# Designing a minibinder for a Moorena calcium-binding protein

The target is a calcium-binding protein from an unclassified Moorena.

Target sequence: MYGNAGTDVLLGDLGNDILDSGSDNDYLYGGFGNDTLTGGSGNDSLYGYGGSSSGERDILTGGTGADTFALGNNAFGTKVAYIGDGNSGYATITDFDGTQSDKVQLGGGISDYTVNYSNVTGTSALDTNLYHKGDLIAVFQDDTSFSLINDTVF

Starting binder: QNISSYVEEKKNEVSLFVYTDDGKSVFVKLYFDKKGRLRLKYDIDSKFSEKQKNAIFKLLGLLFFSAEMDRPDGNFYKYMEKLADLIIKAILNQ

Folding the sequences together gives this model.
């Protein structure tokens, strides 16, 4: 699924989808299955999770600009994605860059979350691993600059 | 500015209509397609400011994300009532 210039809303279907929105500020929703979302240029919002009970794993690439990686929210009740399957389901965020004002949208409160560092994916460089109450929900690939205090919105 | 809204529920779909007294509108529909997939349809009046449109798009994203997480048991009528309140606030704050 490819977007064009202008603000686009891209919706994946069932199954493993690849969404690439191109330029400008876009909104990408992976849905069920293991999805790959690429925002491109502009300030994009990436929503990988579709509620799969099978340990959903999505790959989220924001691209350039101030991007939002949605792992939850409080707008429609407390929602936290990728929990309930132990550490088998999570998002891989491939290019987080706080200097471009990238943000992670979370549900609940900051005290529900912890981070650690290890080499889970990608190169031998360390990743940041984000947990909600002990459940792994995201891996920031080859990045140790993510700050739970500075780079999240609830 | 006076803003009215209306939520319409039918089998397998819920729609929100928002109207401003200066003639702008927002339409949002959540529905299940023939394959059982949850879908989002929308129409945001081009006359809204860019800030207003961006705020509304963000709310549509949070709505769809939350609705997908709660299916099949979610109360989408309540989601649309909440969305109406949030959209009205976004229009009035811009």
């Amino acid at each position: 699924m490819y977007g064009n210039a202008g603000t686009d809303v891209l919706l994946g279907d069932l199954g493993n989808d690849i969404l690439d929105s191109g330029s400008d500020n876009d909104y990408l929703y992976g849905g069920f299955g293991n999805d790959t979302l690429t925002g491109g240029s502009g300030n994009d919002s990436l929503y990988g999770y579709g509620g799969s009970s099978s340990g959903e794993r999505d790959i989220l690439t924001g691209g350039t600009g101030a991007d939002t990686f949605a792992l939850g929210n409080n707008a429609f009740g407390t929602k936290v994605a990728y929990i309930g399957d132990g550490n088998s389901g999570y998002a891989t965020i491939t290019d987080f860059d706080g200097t471009q004002s990238d943000k992670v949208q979370l549900g609940g409160g900051i005290s529900d979350y912890t981070v650690n560092y290890s080499n889970v994916t990608g190169t031998s460089a360390l990743d940041t691993n984000l947990y909600h109450k002990g459940d792994l929900i995201a891996v920031f690939q080859d990045d140790t600059s993510f700050s739970l205090i500075n780079d999240t919105v609830f | 500015q006076n803003i009215s809204s209306y939520v319409e529920e039918k089998k397998n779909e819920v729609s929100l209509f928002v109207y401003t007294d200066d003639g702008k509108s927002v339409f949002v529909k959540l529905y299940f397609d023939k394959k059982g997939r949850l879908r989002l349809k929308y129409d945001i009046d081009s006359k809204f400011s860019e800030k207003q449109k961006n705020a509304i798009f963000k709310l549509l994203g949070l709505l769809f994300f939350s609705a997908e997480m709660d299916r099949p048991d979610g109360n989408f009528y309540k989601y649309m009532e909440k969305l109406a309140d949030l959209i009205i606030k976004a229009i009035l704050n811009q």

Nothing here is measured: all structures and effects on binding are computed predictions.

Candidate 1. Q: With K to I at position 58 and R to F at position 71, is the binder worse than the starting design? A: No, predicted binding is comparable. Position 58 only grazes target Y27 and Y47 with either residue. Binder loop residue R71 rests against target F32, whereas F71 has no lasting contact, suggesting that this interaction is dispensable. The starting design remains the parent.

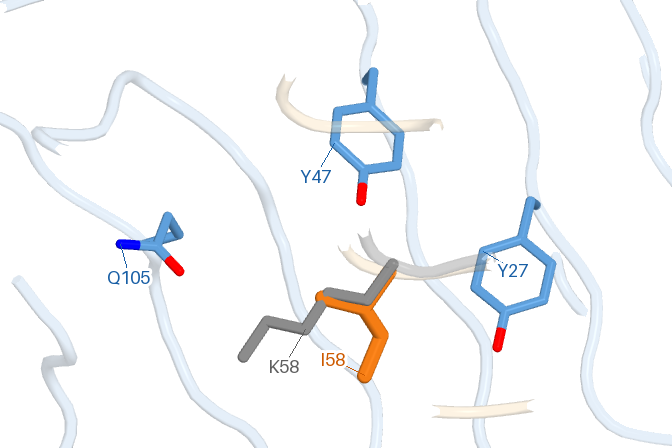
K to I at position 58 near target Y27, Y47 and Q105, with the old side chain gray, the new one orange and target residues blue. Each close-up shows one of several predicted models, with close polar atoms joined by dashes; some don't hold up in repeat predictions, and the text doesn't count them.

Candidate 2. Q: What is the expected effect of D to S at position 70, Y to N at 79 and K to L at 82? A: They are expected to diminish binding. Binder D70's salt bridge to target K79 becomes a hydrogen bond, and binder Y79's hydrogen bond to that lysine disappears. Positions 79 and 82 still touch target F76. Losing the charge pair may contribute, but no mutation is isolated. The parent stays.

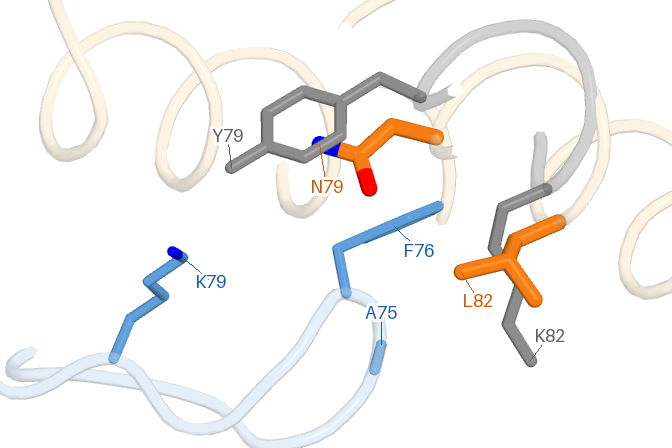
Y to N at position 79 and K to L at 82, with target A75, F76 and K79.

Candidate 3. Q: Is binding lost with L to A at position 60, L to M at 62 and K to Y at 82? A: Yes, predicted binding declines sharply. Binder L62 lies against target N73, A75 and F76; M62 keeps only N73. A60 gives up a glancing contact with target Y29, while Y82 still meets target F76. Poorer packing could contribute, though the blame cannot be divided. All three are discarded.

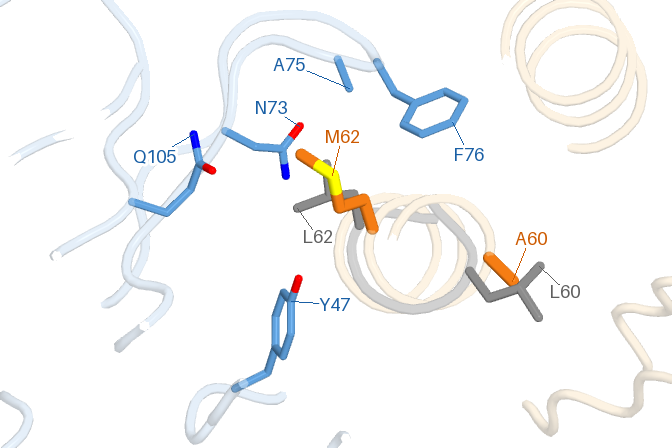
L to M at position 62 and L to A at 60, with target N73, A75 and F76.

Candidate 4. Q: Evaluate L to D at position 62, E to Q at 68 and K to R at 82: better, worse or equivalent? A: A better binder is predicted. Unlike leucine, D62 hydrogen-bonds to target Y47 and Q105, and binder K58 also bonds to Q105. R82 adds a hydrogen bond to the backbone of target A75, while Q68 largely withdraws from target G50. The new polar network plausibly explains the gain. This becomes the parent.

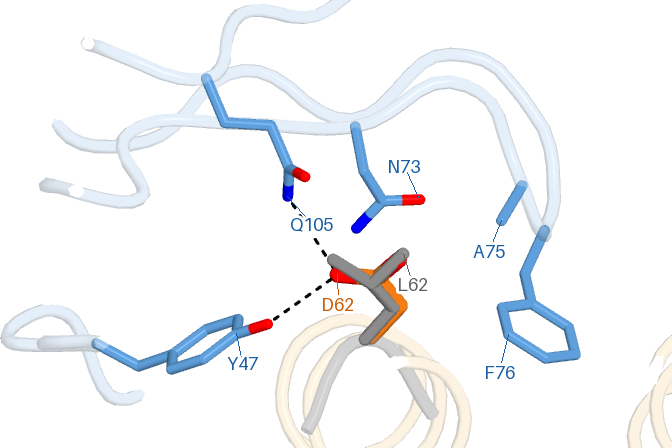
L to D at position 62, with target Y47, N73, F76 and Q105.

Candidate 5. Q: Are N to D at position 54, L to I at 59 and L to F at 63 worth making? A: Not for binding; no real change is expected. Position 54 trades a faint contact with target Y27 for one with target N25. As before, position 59 skims target F76 and position 63 sits against it. The parent is unchanged.

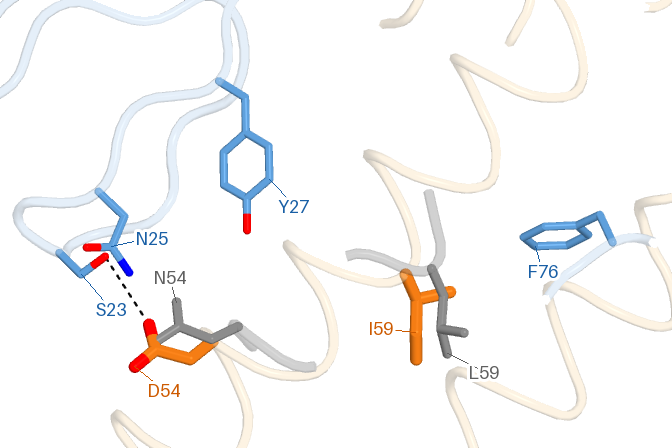
N to D at position 54 and L to I at 59, with target N25, Y27 and F76.

Candidate 6. Q: Rank N to D at position 54 plus F to Y at 57 against the parent: which binds more strongly? A: Neither; they look equivalent in the prediction. D54 makes a backbone hydrogen bond with target Y27. Y57 keeps an aromatic ring on target T7 and Y27 and also reaches V9, without evident benefit. Neither mutation is kept.

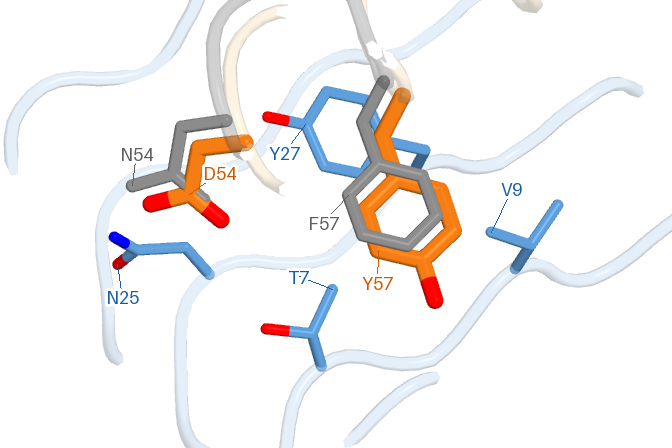
F to Y at position 57 and N to D at 54, with target T7, V9, N25 and Y27.

Candidate 7. Q: Is a variant with N to D at position 54, L to I at 60 and D to S at 62 worse than the parent? A: Yes, it is predicted to be worse. Positions 54 and 60 lose only marginal contacts. S62, shorter than aspartate and uncharged, loses the hydrogen bonds to target Y47 and Q105, and binder K58 releases Q105 too. That broken network is the likeliest cause. The parent stands.

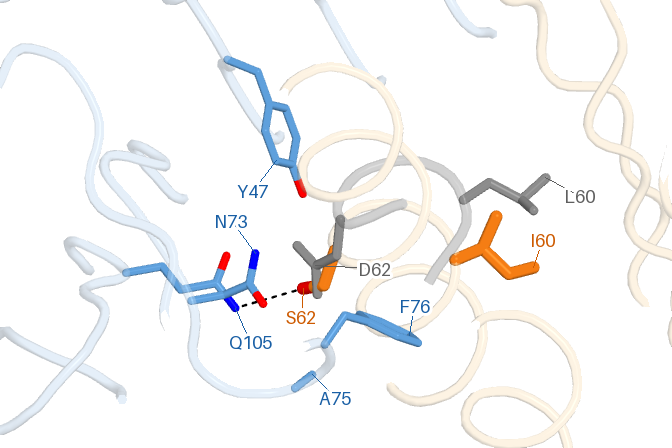
D to S at position 62 and L to I at 60, with target Y47, N73, F76 and Q105.

Candidate 8. Q: Briefly, what should F to Y at position 57, G to M at 61 and L to F at 63 do? A: They are expected to enhance binding. Binder G61 offers just a backbone hydrogen bond to target Y29, whereas M61 lays a flexible, nonpolar side chain across target L11, Y27, Y29 and Y47. Binder Q68 also gains a hydrogen bond to Y29. Since Y57 and F63 each appear in earlier neutral candidates, M61 is the probable contributor, though it is not tested alone. All three enter the parent.

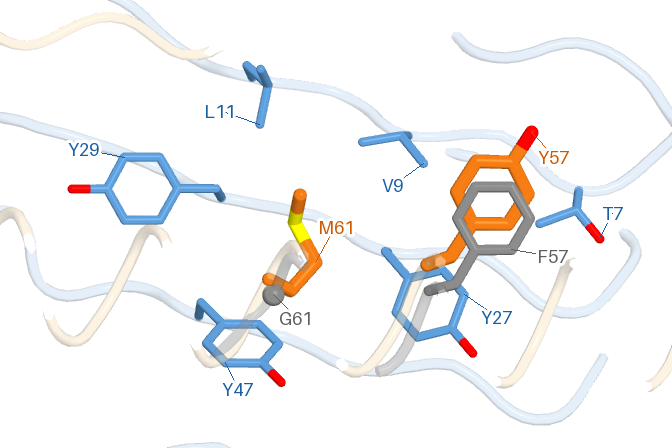
F to Y at position 57 and G to M at 61, with target V9, L11, Y27, Y29 and Y47.

Candidate 9. Q: Is binding lost with Y to R at position 57, L to A at 59 and M to L at 69? A: Yes, modelled binding falls steeply. R57 and A59 keep the same target neighbours. Branched L69 still touches target Y49 and K79 but misses V80 and A81, which the longer methionine reaches. Binder F65 also loses target Y49, and binder Q68 its bond to target Y29. Shorter reach at 69 may matter, but the other mutations cannot be cleared. None is retained.

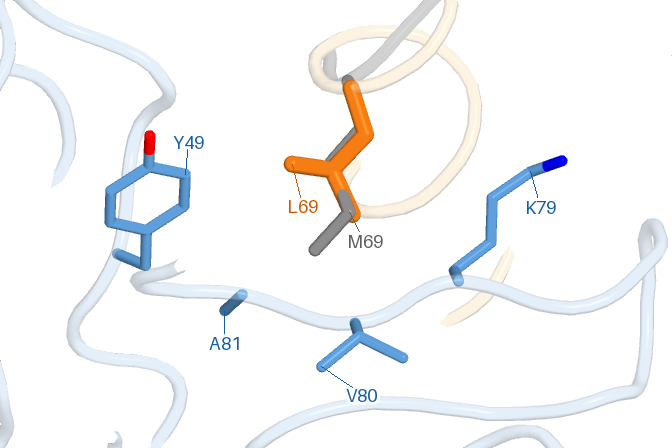
M to L at position 69, with target Y49, K79, V80 and A81.

Candidate 10. Q: Evaluate R to I at position 37, S to Q at 66 and Y to H at 79: better, worse or equivalent? A: Worse, by prediction. I37 loses the salt bridge to target D13, and H79 the hydrogen bond to target K79. Q66 and H79 both bond to the backbone of target F76, yet binder M61, D62 and Q68 each shed a contact. Perhaps the bulkier Q66 disturbs how their shared helix sits. The parent is kept.

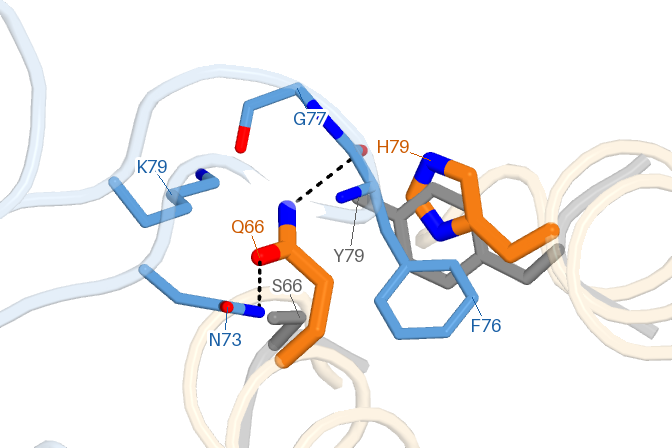
S to Q at position 66 and Y to H at 79, with target N73, F76 and K79.

Candidate 11. Q: Are R to E at position 37 and Y to M at 79 worth making? A: Probably, yes; a gain in binding is predicted. E37 still touches target L14, and M79 target F76, but the salt bridge to target D13 and the hydrogen bond to target K79 are gone. The contacts do not explain the gain, though it suggests neither bond is essential. Both mutations are carried forward.

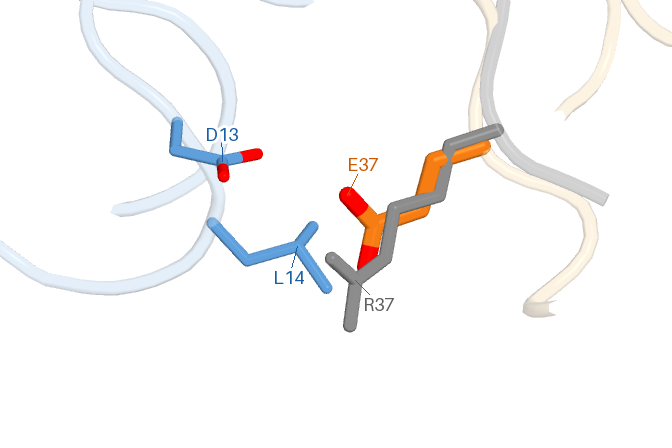
R to E at position 37, with target D13 and L14.

Candidate 12. Q: Which binds more strongly, the parent or a variant with Y to F at position 42 and D to S at 62? A: The parent is predicted to, and it stays. F42 preserves the contact with target V9. S62 merely brushes the target, and the hydrogen bonds from binder positions 58 and 62 vanish, again pointing to the aspartate.

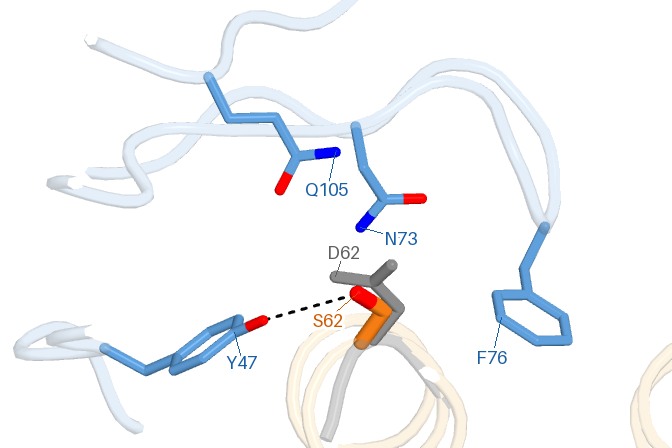
D to S at position 62, with target Y47, N73, F76 and Q105.

Candidate 13. Q: Do F to L at position 63, L to M at 83 and L to S at 86 make a worse binder? A: Yes, computed binding is worse. In the parent, all three residues press against target F76. L63 and M83 still do, but small, polar S86 does not, which may leave the ring less well enclosed. The candidate is set aside.

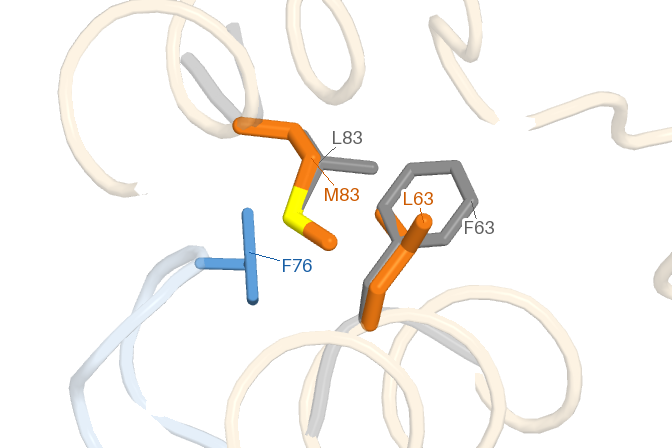
F to L at position 63 and L to M at 83, with target F76.

Candidate 14. Q: What is the expected effect of L to M at position 40, N to A at 54 and F to N at 65? A: Binding is expected to weaken. Binder F65 spans target Y47, Y49, L71, G72 and A81; the smaller, polar N65 meets only Y29 and Y47. M40 loses just a faint contact and A54 keeps its backbone bond, so the missing ring is the likely cause. The parent remains.

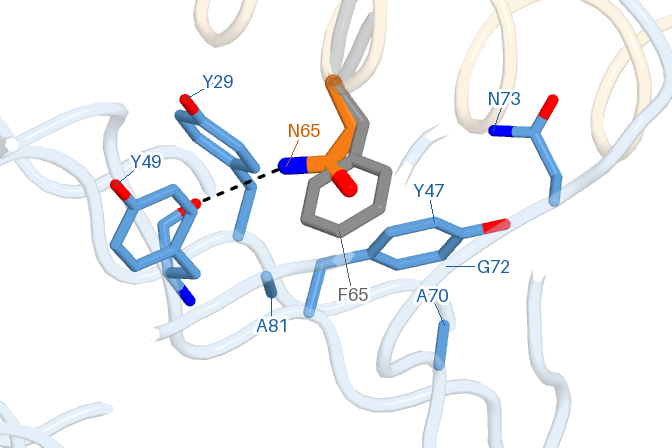
F to N at position 65, with target Y29, Y47, Y49, G72 and A81.

Candidate 15. Q: Is binding lost with D to S at position 62 and F to L at 64? A: Yes, predicted binding declines. L64 still touches target Y29, although binder M61 no longer does. This time S62 keeps the hydrogen bond to target Y47, but both it and binder K58 lose target Q105, suggesting that Y47 alone is not enough. Neither mutation is adopted.

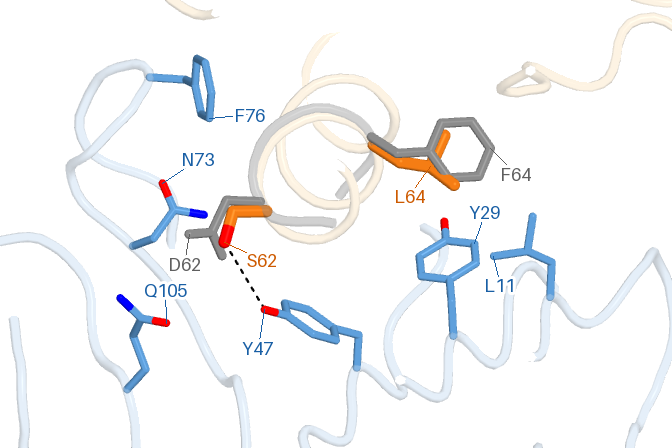
D to S at position 62 and F to L at 64, with target Y29, Y47 and Q105.

The best design is candidate 11, which also inherits the mutations of candidates 4 and 8. It is predicted to bind far better than the start, with a confidently modelled interface.

Final binder: QNISSYVEEKKNEVSLFVYTDDGKSVFVKLYFDKKGELRLKYDIDSKFSEKQKNAIYKLLMDFFFSAQMDRPDGNFYKMMERLADLIIKAILNQ

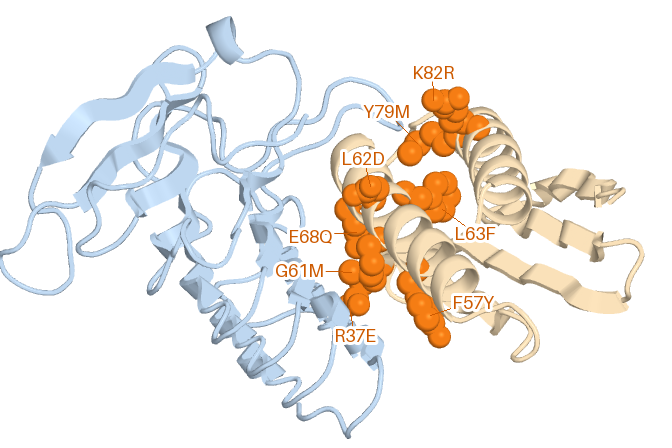
The final complex, with the target pale blue, the binder pale orange and side chains that differ from the start as orange spheres.

For this target, the predictions favor an interface carried mainly by the binder's first helix. They favor methionine at 61 across target L11, Y27, Y29 and Y47, an aromatic ring at 65 against target Y47 and Y49, and a long, unbranched nonpolar side chain at 69 reaching target V80 and A81. Amid this packing they prefer aspartate at 62, bonding to target Y47 and, alongside binder K58, to target Q105.

Target F76 appears best surrounded by nonpolar side chains at binder positions 63, 79, 83 and 86. Nearby, the favored design pairs binder R82 with the backbone of target A75, a small S66 with target N73, and an acidic D70 with target K79. Binder position 37 need not be positive.

The predictions most consistently disfavor serine at 62. They also caution against asparagine at 65, glutamine at 66, leucine at 69 and serine at 70 or 86, and against combining A60, M62 and Y82. Because every candidate carries several mutations, each single-position preference remains an inference.